An arginine stands on a helix near the C-terminus of the target, a HIT family protein from a Nitrospirota bacterium, with two alanines beside it and a glutamate one turn away. This helix and a neighbouring loop formed the site for a 115-residue nanobody. Binding was judged from computer models of the interface, so every structure and outcome here is a prediction and not a measurement.

Target sequence: MNDTIRKFGYPDSTVKEFTNWIILLRPHQLTLGSLVLVCKEPATAFSAVSTEAFAELRQVTTQVERGLQGAFRYDKINYLMLMMVDPHVHFHVVPRYGQERTFEGQKFYDYAWPGPPDFSRGNQTTEETNRAILAHLKAFY

Starting nanobody: QVQLVESGGALVQPGGSLRLSCAASGFTSPIEHMRWYRQAPGKEREWVAGMFAKSGKKSYEDSVKGRFTISRDDARNTVYLQMNSLKPEDTAVYYCNVFARDVYWGQGTQVTVSS

Computed backbone of the complex, before any changes:
């Protein structure tokens, strides 16, 4: 279990765990349902990920997309591999919305739509709201 | 070990009322959220109502606001869904869902609203 996984709050933030990948709730909700998809391997370069982990990514991304669509009905989805601070292979998974969304009484915005995600602008959420988002996502996995 | 048992589903006429119950047992972690979901044949599961255990804050899907009420009886460790002014489109299997470190589901209870 690499340090990037722990930094994103494993195990408490876990939406779904696979053999080679983990889907975690992103603590700062860029958009509603923002996730981190982390490879369990110690690899720090995308090309160094195993054949097995690459193969599994088909199933993993299918489930990410179905779960997020069921939970939040996003308009578009973005996968961003940056790895500037956290060195292990991971994607920020950002559902995108052309209009505001309401989740359990709170409004969520996609401030950068239709442009690329802006990591400096996100939705303010409490711990309670993040736990509610996590629980709702897990209901679709 | 953990059990959620729904009851109260029935056949009712439009405009009728039902109260669903979800008896919870076997939890070792504190319950954080209690929710009702429903699924009609051939459709995706959808969220209906939710309640935060600590704050007691309640929320509802737009189509049920003003008609449905979620509640909890801590002494009986039971979650309720009071459903009033029922419509044919409310016909579904209703599932109790509890978050306590992980997500747990009941088996579902059938609600049918038909003339």
């Amino acid at each position: 279990m690499n340090d990037t996984i722990r930094k994103f709050g494993y195990p408490d933030s876990t939406v779904k765990e696979f053999t080679n990948w983990i889907i975690l709730l992103r603590p700062h909700q860029l958009t509603l349902g923002s996730l981190v998809l982390v490879c369990k391997e110690p690899a720090t370069a995308f090309s160094a990920v195993s054949t097995e982990a690459f193969a599994e990514l088909r199933q993993v991304t299918t489930q990410v997309e179905r779960g997020l669509q069921g939970a939040f009905r996003y308009d578009k989805i973005n996968y961003l591999m940056l790895m500037m601070v956290d060195p292990h292979v991971h994607f920020h998974v950002v559902p995108r919305y052309g209009q505001e969304r309401t989740f359990e009484g709170q409004k969520f915005y996609d401030y950068a739509w239709p442009g690329p995600p802006d990591f400096s602008r996100g939705n303010q959420t409490t711990e309670e709201t993040n736990r509610a988002i996590l629980a709702h996502l897990k209901a679709f996995y | 070990q953990v059990q959620l048992v729904e009851s109260g589903g029935a056949l009712v006429q439009p405009g009728g009322s039902l109260r669903l119950s979800c008896a919870a047992s076997g939890f070792t972690s504190p319950i954080e959220h209690m929710r009702w979901y429903r699924q009609a044949p051939g459709k995706e599961r959808e969220w209906v109502a939710g309640m935060f255990a600590k704050s007691g804050k309640k929320s509802y899907e737009d189509s049920v606001k003003g008609r449905f009420t979620i509640s909890r009886d801590d002494a009986r460790n039971t979650v309720y869904l009071q459903m009033n002014s029922l419509k044919p489109e409310d016909t579904a299997v209703y599932y109790c869902n509890v978050f306590a470190r992980d997500v747990y589901w009941g088996q579902g209870t059938q609600v049918t609203v038909s003339s």

Residues are numbered sequentially along each chain, without an antibody numbering scheme. In the starting model, the nanobody's CDR1 reached target R131 through E32 and H33, and target E104 through R35. CDR2 lay against target E128, CDR3 met target K138, and framework aromatics covered target H136, A139 and F140. Each variant carried one substitution in the nanobody and was compared with the working design, the best sequence up to that point.

F99S, in CDR3, was predicted to bind worse than the starting design. The phenylalanine had rested against target R131, L134, A135 and K138, whereas the serine variant could not be placed on the target with confidence. A small polar side chain probably could not cover the nonpolar surface that the ring had occupied.

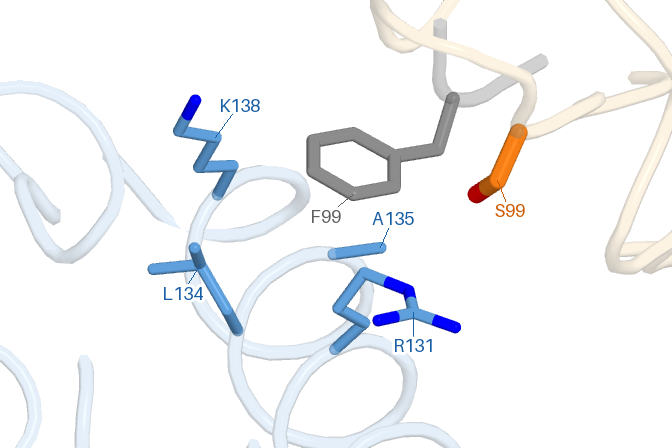
F99S near target R131, L134, A135 and K138, with the old side chain in gray, the new one in orange and target residues in blue. The close-ups each come from a single predicted structure, whose polar contacts are dashed; some don't hold up in repeat predictions, and the text doesn't count them.

With E32V in CDR1, predicted binding was far worse. The glutamate had formed a salt bridge with target R131, and the valine variant yielded no reliable model of the complex. Valine has no charge to offer an arginine, which may account for the loss.

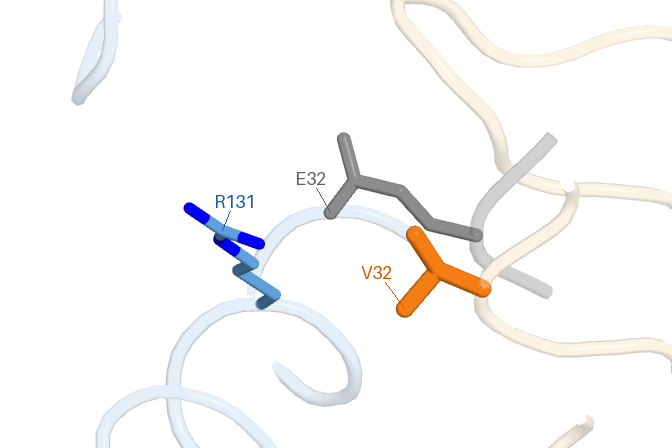
E32V beside target R131.

D102G, in CDR3, was also predicted to bind worse. The aspartate's salt bridge to target K138 disappeared, the glycine made no lasting contact, and the nanobody's F99 drew away from target L134 and K138. Either the missing charge or a more flexible loop could have been responsible.

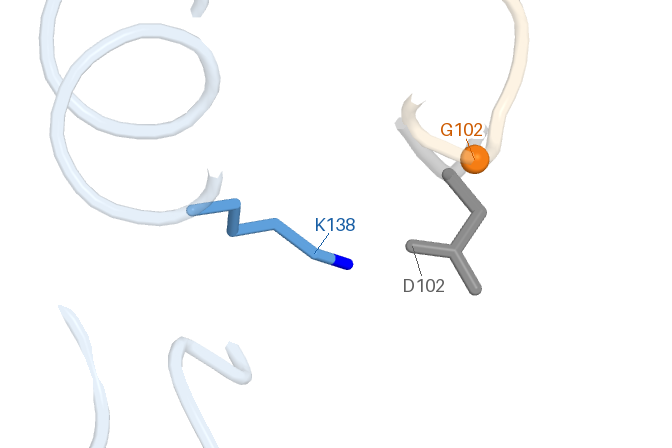
D102G beside target K138.

F52R, in CDR2, was predicted to bind far better and became the working design. The phenylalanine had simply lain against target E128 and A132. The arginine kept the contact with E128, formed salt bridges to both target E104 and E128, and hydrogen-bonded to target T129. Elsewhere, the nanobody's H33 gained contact with target A135, while its W47 lost contact with target E104. A long, positive side chain apparently suited this acidic patch much better than a neutral ring.

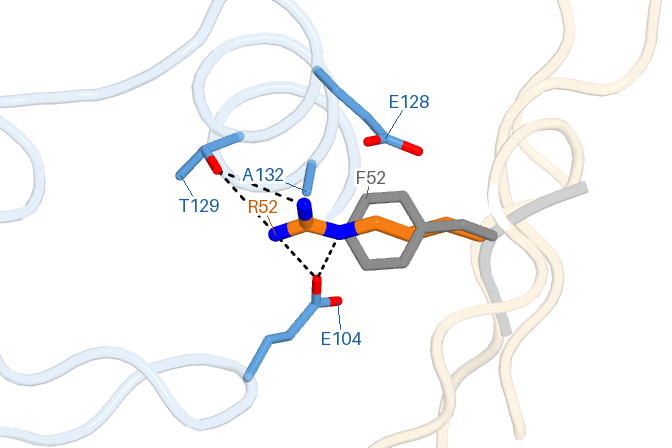
F52R among target E104, E128, T129 and A132.

The CDR3 substitution R101W gave far worse predicted binding. Although R101 had paired with target D12 in the starting model, it had no persistent partner in the working design. The tryptophan settled against target P11 and D12, so the contacts did not explain the decline, and an added contact proved no guarantee of improvement.

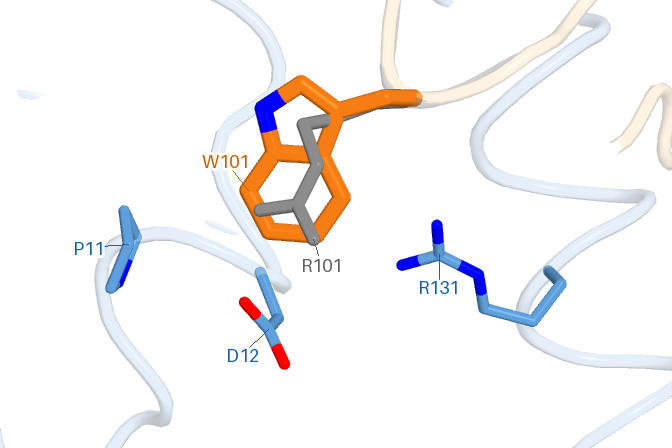
R101W with target P11, D12 and R131.

H33R, in CDR1, was predicted to bind far worse. The histidine had lain over target R131, A132 and A135 and hydrogen-bonded to the backbone of A132. With arginine, no dependable arrangement of the complex emerged. A long, charged side chain was plausibly a poor match for the alanine surface, especially beside the target's own arginine.

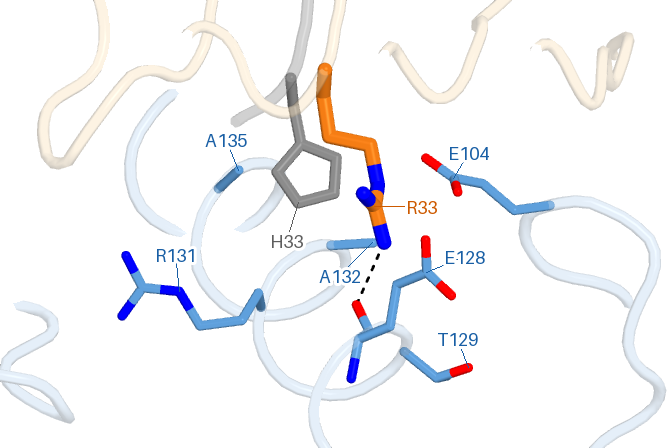
H33R near target E104, E128, T129, R131, A132 and A135.

At the same position, H33F was predicted to bind better and was carried forward with F52R. The phenylalanine gave up the backbone hydrogen bond but covered target E128 as well as R131, A132 and A135. Some neighbouring contacts lapsed, including the hydrogen bond from the nanobody's S55 to target E128. Alanines leave a shallow, nonpolar face on a helix, and a flat hydrophobic ring probably fitted it well enough to outweigh those losses.

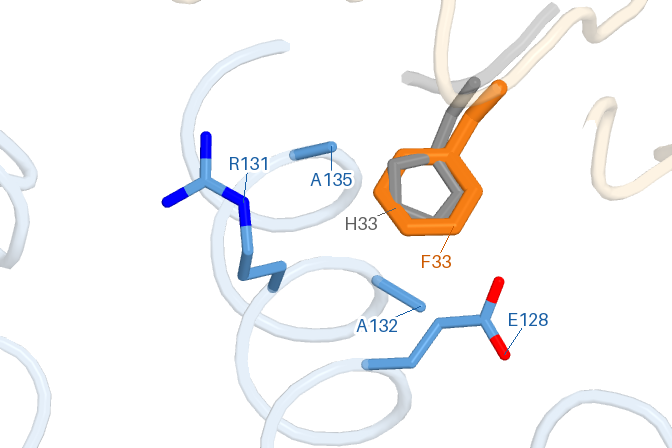
H33F against target E128, R131, A132 and A135.

D102E left predicted binding about the same, and the aspartate was retained. The longer glutamate did not maintain the salt bridge to target K138, so that particular pairing appeared dispensable. The earlier cost of glycine more likely reflected the loss of a nearby negative charge or a loosening of the loop.

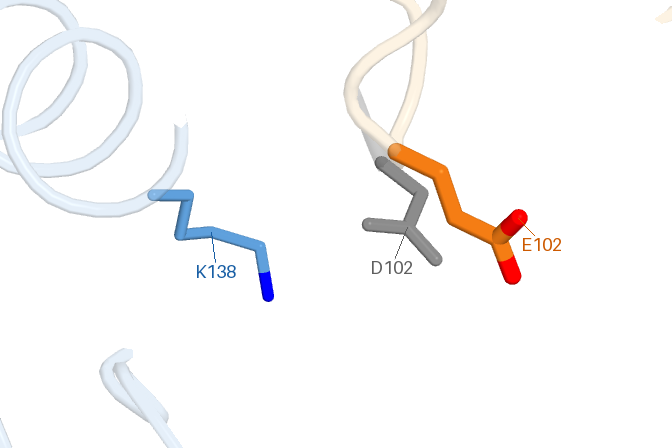
D102E beside target K138.

V103P, in CDR3, made no appreciable difference to predicted binding and was not kept. Proline leaned on target K138 as valine had, while a few contacts shifted in CDR1 and CDR2. Either compact nonpolar residue seemed adequate against the lysine's hydrocarbon stem.

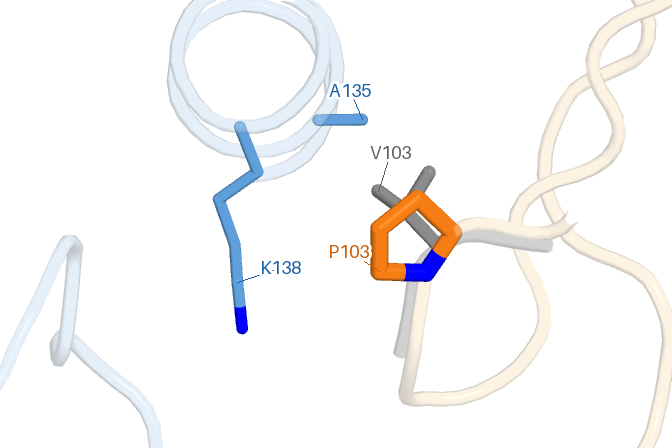
V103P near target A135 and K138.

F99Y was predicted to bind about as well as the working design, which stayed as it was. By this stage F99 rested only on target A135, and tyrosine did likewise. Set beside the serine result, this suggested that the position benefited from a ring and had room for a hydroxyl.

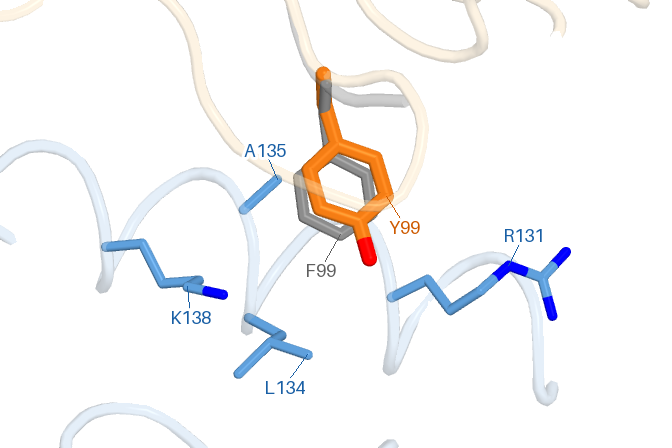
F99Y near target R131, L134, A135 and K138.

Predicted binding became far worse with F33Y. The tyrosine still covered target R131, A132 and A135, but exchanged its packing on target E128 for a hydrogen bond to that residue's backbone. Meanwhile, the nanobody's R52 lost its hydrogen bond to target T129. The hydroxyl may have crowded a snug site and disturbed R52, so the same chemical change that was harmless at position 99 was costly here.

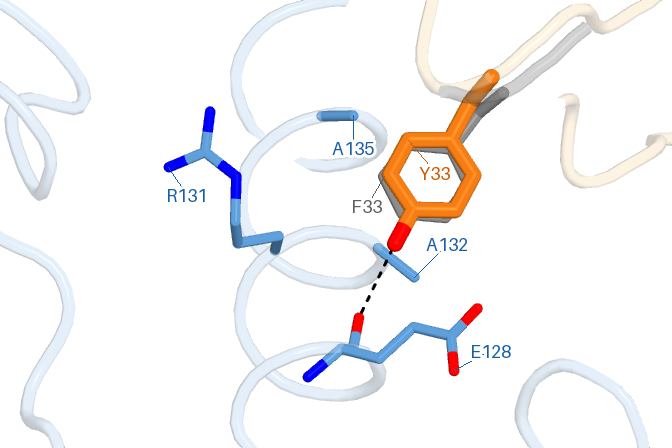
F33Y against target E128, R131, A132 and A135.

E32Y was predicted to bind far worse. The tyrosine lay against target R131 where the glutamate had formed a salt bridge. Aromatic rings often stack well on arginine, but this result, like that for valine, suggested that nonpolar contact could not replace the negative charge.

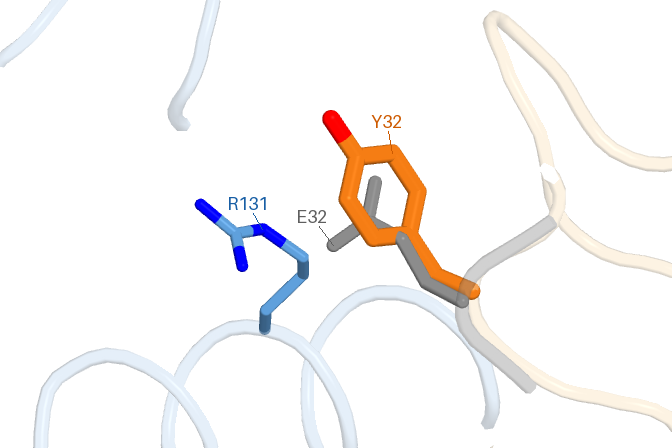
E32Y beside target R131.

For K57R, in CDR2, the prediction was essentially unchanged, and lysine stayed. Both basic residues hydrogen-bonded to the backbone of target E104, so the exchange preserved the charge and the contact alike.

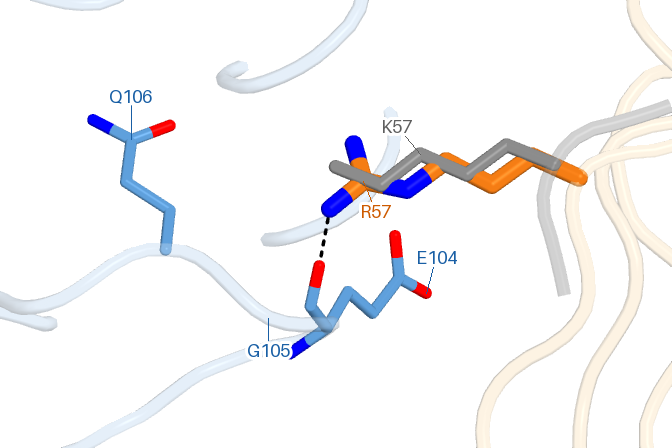
K57R near target E104, G105 and Q106.

K57T likewise had little effect on predicted binding and was not adopted. The short, neutral threonine lost the hydrogen bond to target E104 and found no stable alternative. That bond evidently contributed little, perhaps because water could satisfy the backbone equally well.

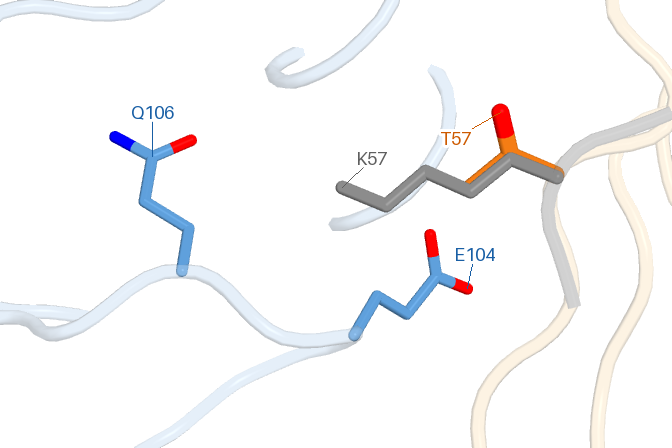
K57T near target E104 and Q106.

R35L, in CDR1, was predicted to bind far worse. The arginine had tied the target's loop and helix together through a salt bridge to E104, a hydrogen bond to the backbone of A132 and packing on H136. Leucine sustained none of these, and the nanobody's F33 and R52 also shifted their contacts. The position appeared to need the reach and polar tip of arginine.

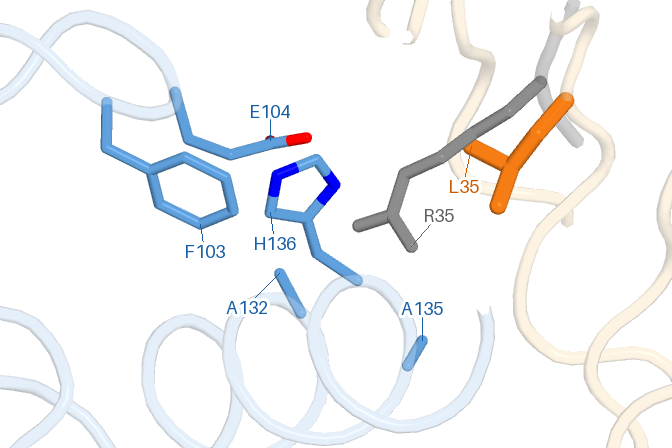
R35L among target F103, E104, A132, A135 and H136.

Reversing a charge with E32R gave worse predicted binding. The new arginine lay against the like-charged target R131 but also formed salt bridges to target E127 and E128, while the nanobody's R52 lost its own bridge to E128. The new pairings may have partly offset the repulsion, which would explain a smaller penalty than with valine or tyrosine.

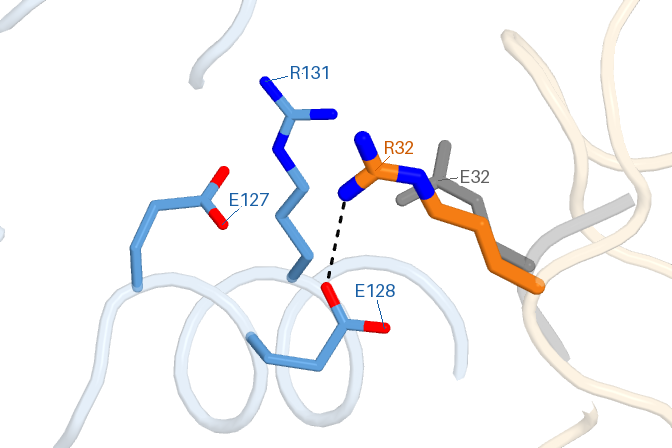
E32R with target E127, E128 and R131.

K54R, in CDR2, scarcely altered predicted binding and was set aside. Lysine and arginine each only grazed target E128, consistent with a position at the rim of the interface.

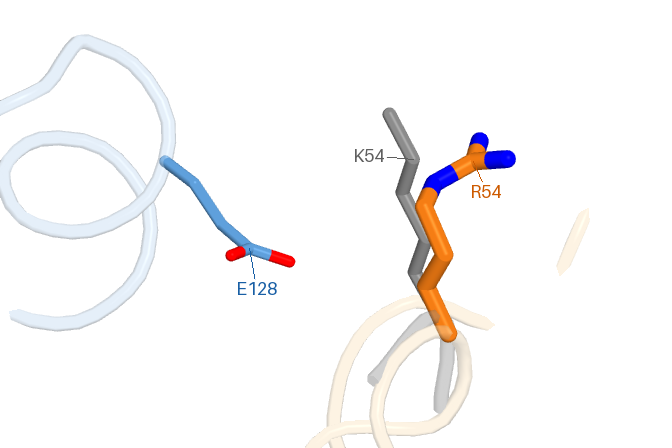
K54R near target E128.

E32D was predicted to bind about the same, so glutamate remained. The shorter aspartate made only marginal contact with target R131, yet it was the only replacement tried here that carried no penalty. A negative charge near the arginine therefore seemed to matter more than a close salt bridge.

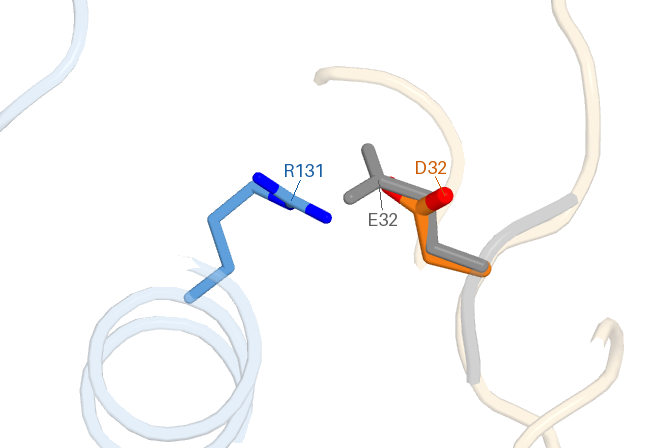
E32D beside target R131.

The best design overall combined H33F and F52R. It was predicted to bind far better than the starting nanobody, and its interface was modelled with confidence.

Final nanobody: QVQLVESGGALVQPGGSLRLSCAASGFTSPIEFMRWYRQAPGKEREWVAGMRAKSGKKSYEDSVKGRFTISRDDARNTVYLQMNSLKPEDTAVYYCNVFARDVYWGQGTQVTVSS

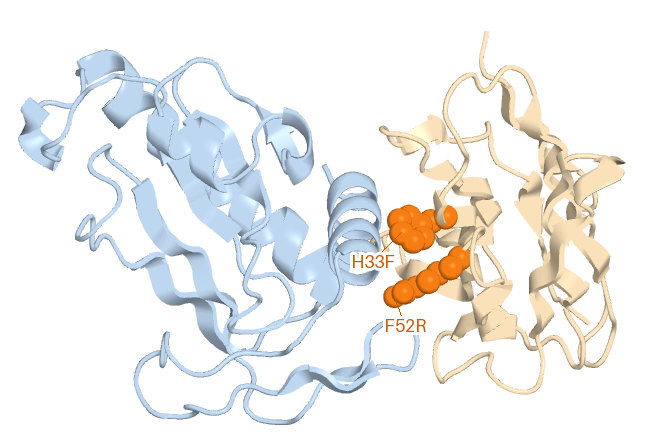
The whole final complex, with the target in pale blue, the nanobody in pale orange and the side chains changed by H33F and F52R as orange spheres.

Against this target, the predictions favored a hydrophobic ring on the helix, surrounded by complementary charges. Nanobody positions 32, 33, 35 and 52 appeared to carry the interface. They called for an acid at 32 near target R131, phenylalanine at 33 over target A132 and A135, arginine at 35 reaching target E104, and arginine at 52 between target E104 and E128. In CDR3, the models preferred an aromatic residue at 99, an acid at 102 and arginine over tryptophan at 101. Positions 54, 57 and 103 tolerated the replacements tried, while the framework contacts with target H136, A139 and F140 went untested. The changes to avoid, as predicted, were a neutral or positive residue at 32, tyrosine or arginine at 33, leucine at 35, and shrinking 99 to serine or 102 to glycine.